# Nanobody substitutions against a Paenibacillus CDI immunity protein

The target was a CDI immunity protein domain-containing protein from Paenibacillus, possibly a single domain of it.

Target sequence: MSNENTYEKKLIDLYYFAIGDGNFIKALEKYCNGQGFGNEHIWCLFSGELEEWEEGYFGENGVCYFFDHPAVDEDVTIVLDYPTFYGYLKEASEAYLLQHSDDKDLVESRLHEIKRKFEII

Starting nanobody (VHH, 118 residues): QVQLVESGGGLVQAGGSLRLSCAASGSTIEDDILGWYRQAPGKERELVAAIIADIYLTYYADSVKGRFTISRDNAKNTVYLQMNSLKPEDTAVYYCAALDSSSGRLYWGQGTQVTVSS

Computed backbone of the complex, before any changes:
Amino acid sequence: MSNENTYEKKLIDLYYFAIGDGNFIKALEKYCNGQGFGNEHIWCLFSGELEEWEEGYFGENGVCYFFDHPAVDEDVTIVLDYPTFYGYLKEASEAYLLQHSDDKDLVESRLHEIKRKFEII
Amino acid sequence: QVQLVESGGGLVQAGGSLRLSCAASGSTIEDDILGWYRQAPGKERELVAAIIADIYLTYYADSVKGRFTISRDNAKNTVYLQMNSLKPEDTAVYYCAALDSSSGRLYWGQGTQVTVSS
């Protein structure tokens, strides 16, 4: 039915849905520090949070999202490179600002910091 | 525009059951993510359950898995949360939420109170 990118987008949408509007700014602040954010079952980690010898290491330059059962039939992980992570983050940020326009300068400032930190062109 | 109206909340004894309903009206939500959040006094709003029908995916928070079931009736444009084996810790205002996947817009219901007495 759907291709891999459609399924990936649905899962990333679920990730931001699980964060909700109330935690979006907090999530941005965590990403600025190279740290993941989420709840006990839908969350993410940045590459810099794991060493090569650690369980669950997924490479050097990316963001890994975790979706624990019962969200799917089996535990699911998605690894995004930084440009793809940023693309979805921009979409989520635009959606957030539709209903929180007073945060525009703050959100744009955080996005610039994140883009710079991860050298996204 | 989507409007979401919750019903089915109330006062129930521990161990009891309730079924929450969320009727959607306005624009279609057929490809959306639908879910239930709850917020207890003094706590942050948390996702309890979600359903993404077009990829056959459901999510449940660990605190409710095995006890709560989310379902959808497309003909009635309604989402349900069947809550069994209720505990005092389940006491909260329960909110229906819908994410319109095409616009990214998030819609909220007004909430329905669930109170579980010991």

The site comprised a helical face running from target Tyr7 to Ala18, a neighbouring patch around Ile42, Ala71 and Val72, and a helical stretch from Glu91 to Gln99. Numbering is sequential along each chain and follows no antibody scheme.

All structures, and every gain or loss of binding, were computed rather than measured. Each variant was built on the baseline, the best design up to that point, and compared with it.

## L57S + Y59T + S101F + G104V

This variant's predicted affinity fell sharply, and it could not be placed reliably on the target. In CDR2, Leu57 had packed against target Val72, and Tyr59 against Ile42 and Ala71. Small polar replacements may have left that patch uncovered, though the two CDR3 substitutions could also have contributed.

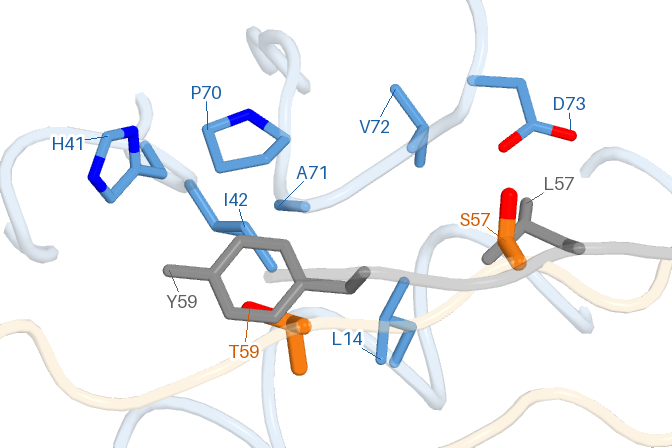
Y59T and L57S near target Ile42, Ala71 and Val72, with old side chains gray, new ones orange and target residues blue. Each close-up shows one of several predicted models, with close polar atoms joined by dashes; only those that persist from model to model count as bonds in the text.

## I55Y + L99V + L106T

With these substitutions, the binder was predicted to bind far more loosely, with no dependable pose. Ile55 had rested on target Tyr7 and Lys10, while CDR3 Leu99 and Leu106 both met Phe17. Shortening both leucines plausibly stripped cover from that ring.

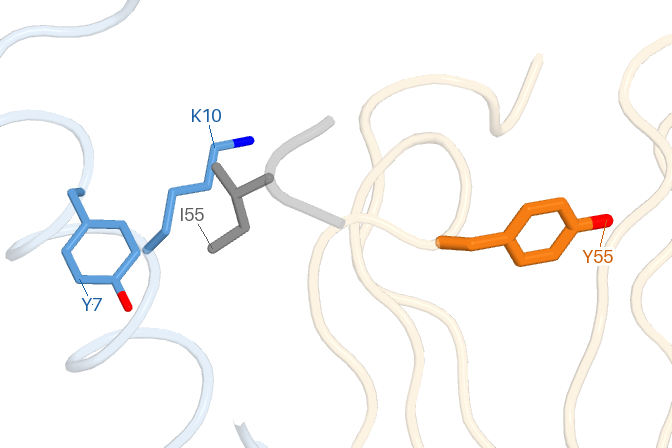
I55Y beside target Tyr7 and Lys10, with the variant laid onto the earlier pose.

## A97F + R105W

A97F + R105W rendered the binder less potent in the prediction. Phe97 still met target Phe17, but binder Ile33 and Ala50 lost it, suggesting that the larger ring crowded them out. Trp105 gave up the arginine's contact with target Gln99, and new packing elsewhere did not compensate.

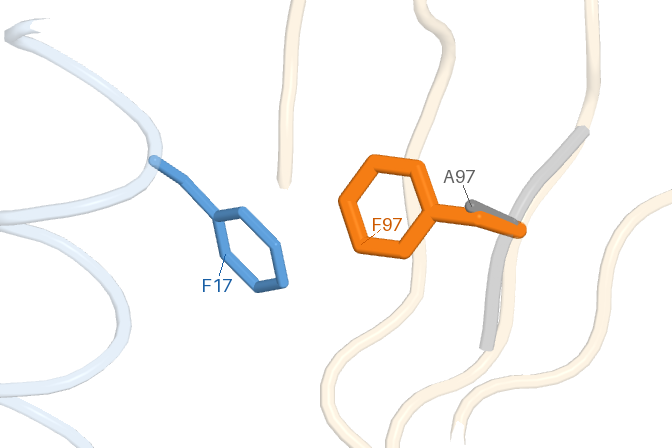
A97F at target Phe17, with the old binder laid onto the new pose.

## D31S + I33M + D54N + L57Q

The model indicated that this set greatly diminished binding, leaving no credible pose. It removed two acids that engaged target Lys10, Asp31 through a backbone hydrogen bond and Asp54 through a salt bridge. It also altered the packing of Ile33 on target Asp13, Leu14 and Phe17 and made position 57 polar, so the cause was unresolved.

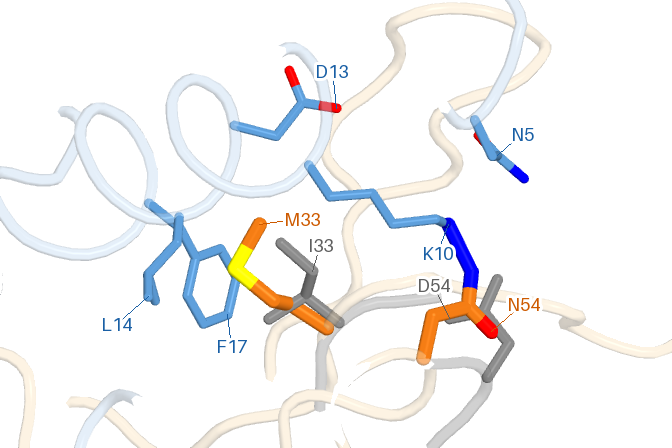
I33M and D54N near target Lys10, Asp13, Leu14 and Phe17.

## D31F + D54R + L57W + L106Y

Per the model, these substitutions probably lowered affinity severely, and the pose was uncertain. Arg54 put a positive charge where an acid had paired with target Lys10. Repulsion was one possible cause, as was crowding from three new aromatic side chains.

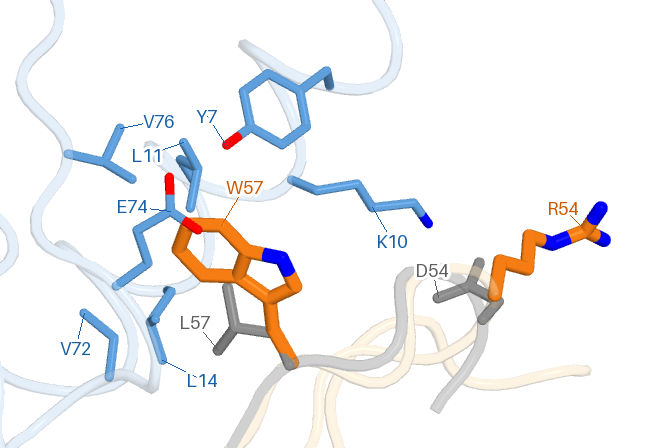
L57W and D54R near target Lys10, Leu11, Leu14 and Val72.

## L57M + Y59V

Once L57M + Y59V was made, the predicted interaction was essentially preserved. Met57 reached beyond target Val72 to Leu11 and Leu14, and Val59 added Leu14 while keeping Ile42 and Ala71. Loss of the hydrogen bond between binder Asp31 and target Lys10 may have offset the broader packing. The baseline stayed unchanged.

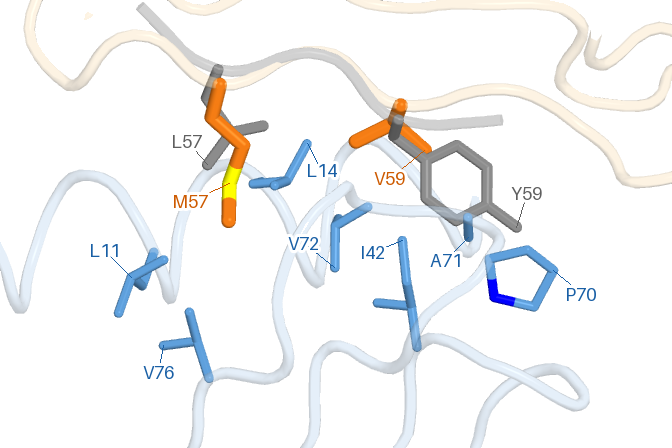
Y59V and L57M among target Leu11, Leu14, Ile42, Ala71 and Val72.

## D31E + L99W

This variant's computed affinity decreased. Glu31 only grazed target Lys10, losing the hydrogen bond that Asp31 had made. Trp99 kept target Phe17 but exchanged Asp13 for Ala95. Both longer side chains thus appeared to loosen the hold on the Lys10 and Asp13 region.

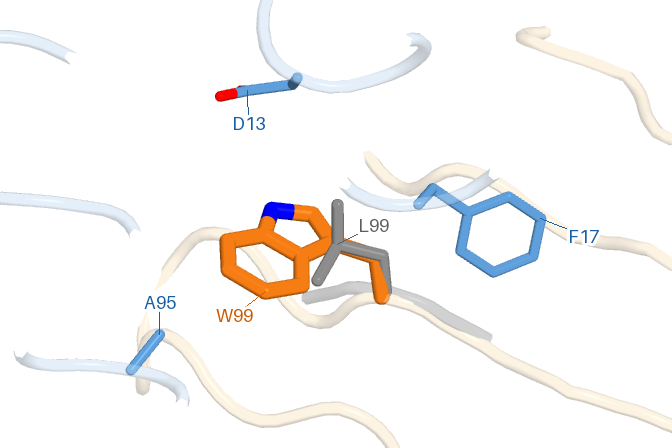
L99W near target Asp13, Phe17 and Ala95.

## I33E + G35E + Y59F

With this set, the binder was expected to bind much more loosely, and no pose was trustworthy. Binder Ile33 had packed on target Asp13, Leu14 and Phe17, and Gly35 lay at the edge of Phe17. Burying two carboxylates there, near an existing acid, was probably costly. The effect of Y59F could not be separated.

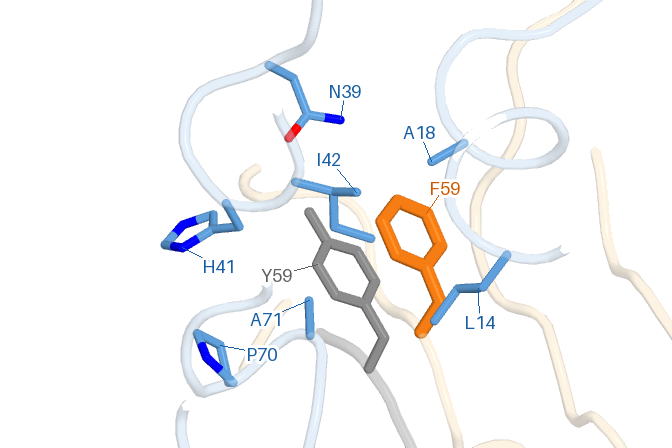
Y59F near target Ile42, Pro70 and Ala71.

## D54S + L57F

D54S + L57F made the binder far more potent in the prediction. Where Leu57 had met only target Val72, Phe57 also packed on Leu11, Leu14 and Phe67, apparently filling a hydrophobic hollow. Ser54 replaced the salt bridge to target Lys10 with a hydrogen bond. The added packing was the likelier explanation, though neither substitution was tested alone. The pair became the baseline.

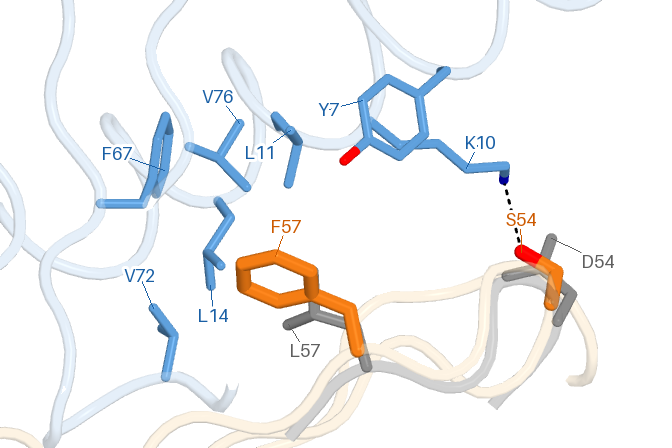
L57F and D54S with target Lys10, Leu11, Leu14, Phe67 and Val72.

## I55T + A97G

From the model, I55T + A97G likely weakened binding greatly. Thr55 lost the isoleucine's packing on target Tyr7 and Lys10, and Gly97 scarcely reached Phe17, which the alanine's methyl had touched. Both removed nonpolar surface from the interface.

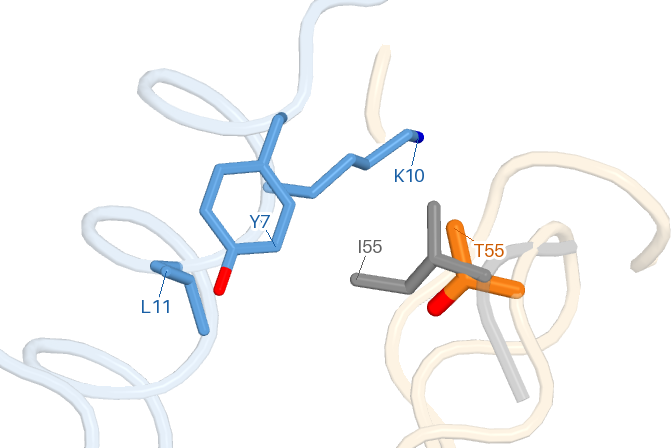
I55T near target Tyr7, Lys10 and Leu11.

## Y56D + S101F + G104N + L106N

Per the model, this combination probably boosted affinity. Phe101 packed on target Lys10 and Asp13, where serine had made no lasting contact. Asn104, replacing a glycine that brushed target Ala95, hydrogen-bonded to the Glu91 backbone. Asn106 gave up Phe17 but kept the backbone hydrogen bond to target Gln99, and position 56 stayed out of contact. The new CDR3 contacts plausibly supplied the gain, and all four substitutions were carried forward.

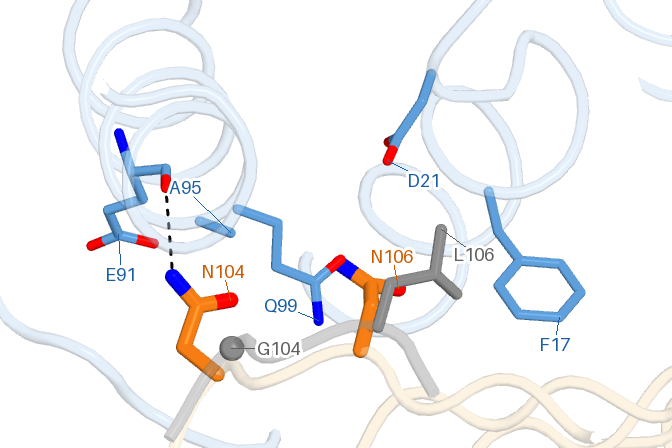
L106N and G104N near target Phe17, Glu91, Ala95 and Gln99.

## S54Y + L99Y + N104S + N106T

Once these substitutions were made, the modelled interaction was badly undermined. Tyr54 lost the hydrogen bond to target Lys10, and Ser104 traded the bond to Glu91 for packing on Ala95. Tyr99 and Thr106 kept their predecessors' contacts, so the lost hydrogen bonds were the most visible explanation.

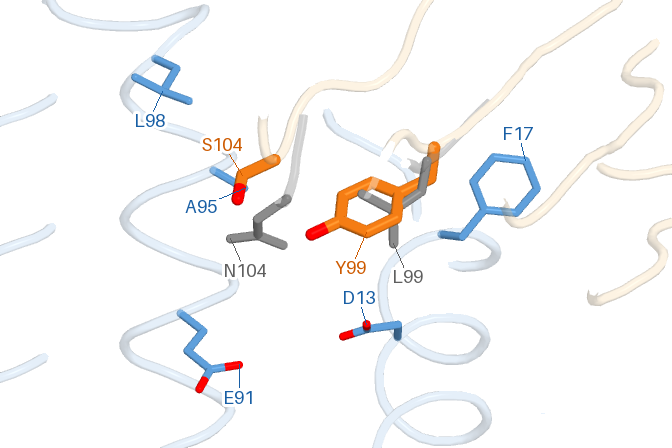
L99Y and N104S near target Asp13, Phe17, Glu91 and Ala95.

## I33V + L34Y + Y59F

This variant's predicted affinity dropped steeply. Val33 retained target Phe17 but no longer reached Asp13 or Leu14, and binder Ile55 lost a contact with target Leu11. Tyr34 remained marginal, and Phe59 kept the tyrosine's partners. The shorter residue at 33 was the clearest suspect.

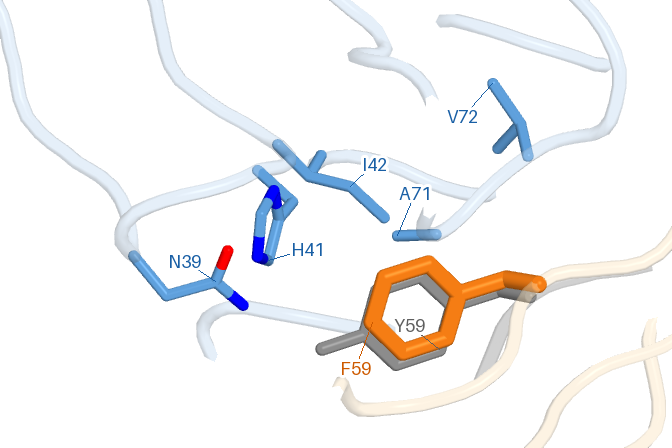
Y59F beside target Ile42, Ala71 and Val72.

## L34M + L99F + S102E

With these substitutions, the binder was predicted to bind more tightly. Phe99 met target Asp13 and Phe17 as leucine had, Met34 still only skimmed Phe17, and Glu102 made no stable contact. Binder Ile55 lost target Leu11. The contacts did not explain the gain, although aromatic packing on Phe17 may have helped. All three entered the baseline.

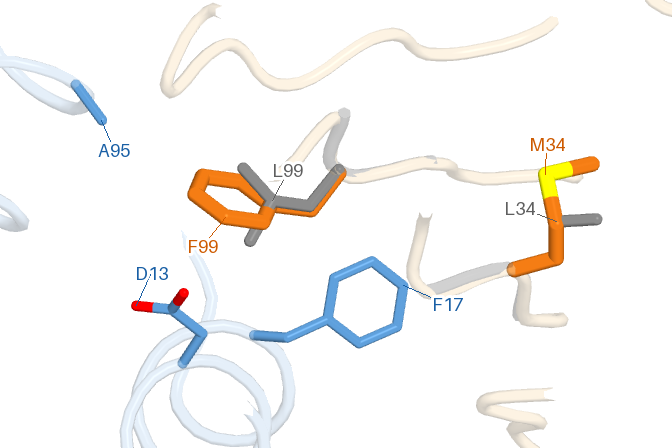
L99F and L34M near target Asp13, Phe17 and Ala95.

## F57T + A98P + F99Y

This set rendered the binder far less potent in the prediction, with no reliable pose. Threonine removed the ring that had packed on target Leu11, Leu14 and Val72. Pro98 may have distorted the base of CDR3, and Tyr99 added a hydroxyl near target Asp13 and Phe17.

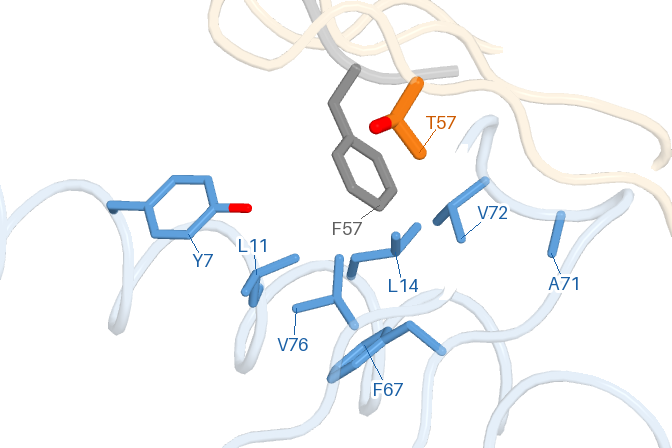
F57T near target Leu11, Leu14, Phe67 and Val72.

## D31E + M34I + Y59I + N104H

The model suggested that these substitutions diminished binding. Glu31 lost the salt bridge that Asp31 now formed with target Lys10, and His104 lost the hydrogen bond to Glu91. Ile59 exchanged target Ala71 for Leu14, and Ile34 drew away from Phe17. New packing by binder Ala50 on target Phe17 and binder Phe57 on target Val76 apparently could not replace the polar contacts.

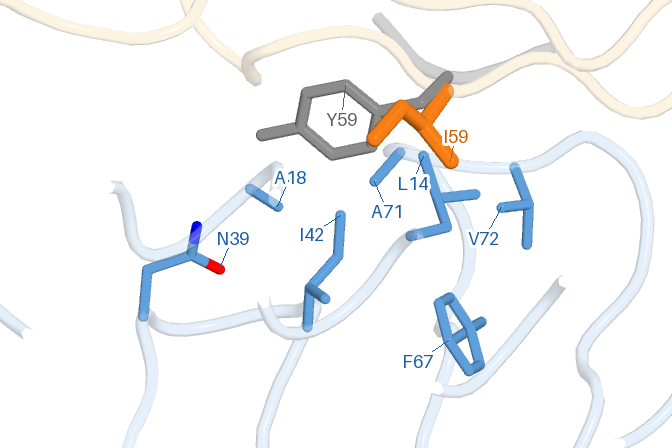
Y59I among target Leu14, Ile42, Ala71 and Val72.

## The final design

The best design carried L34M + D54S + Y56D + L57F + L99F + S101F + S102E + G104N + L106N. It was predicted to bind far better than the starting nanobody, with a confidently modelled interface.

Final sequence: QVQLVESGGGLVQAGGSLRLSCAASGSTIEDDIMGWYRQAPGKERELVAAIIASIDFTYYADSVKGRFTISRDNAKNTVYLQMNSLKPEDTAVYYCAAFDFESNRNYWGQGTQVTVSS

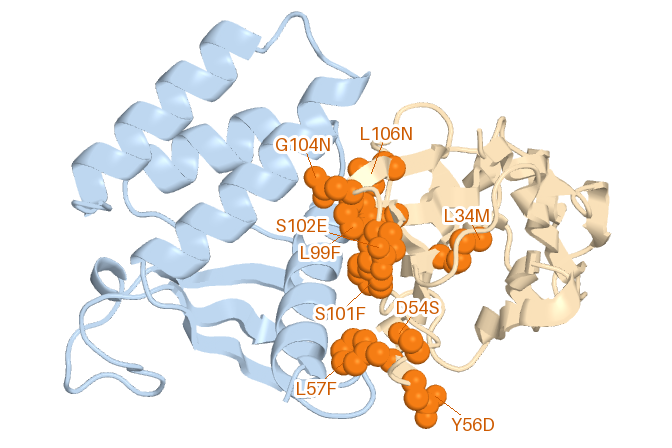
The final complex, with the target pale blue, the binder pale orange and side chains that differ from the start as orange spheres.

## What the predictions favored

Because substitutions always came in groups, preferences at single positions remained inferences.

The predictions favored close nonpolar cover of target Phe17, supplied by binder Ile33, Ala97 and Phe99 together with framework Tyr37 and Leu47. The patch formed by target Leu11, Leu14 and Val72 suited phenylalanine at binder position 57. Tyr59 covered target Ile42 and Ala71, though valine was tolerated there alongside Met57.

Target Lys10 was best served by short polar partners, binder Asp31 and Ser54, with Ile52, Ile55 and Phe101 packing around it. At the edge of the site, Asn104 bonded to the backbone of target Glu91, while position 106 kept its backbone hydrogen bond to Gln99 with different side chains.

The predictions disfavored variants with polar residues or tryptophan at 57, replacements for Ile33, Ile55 or Ala97, glutamate at 31, bulky residues at 54, tyrosine or tryptophan at 99, or acids buried against target Phe17.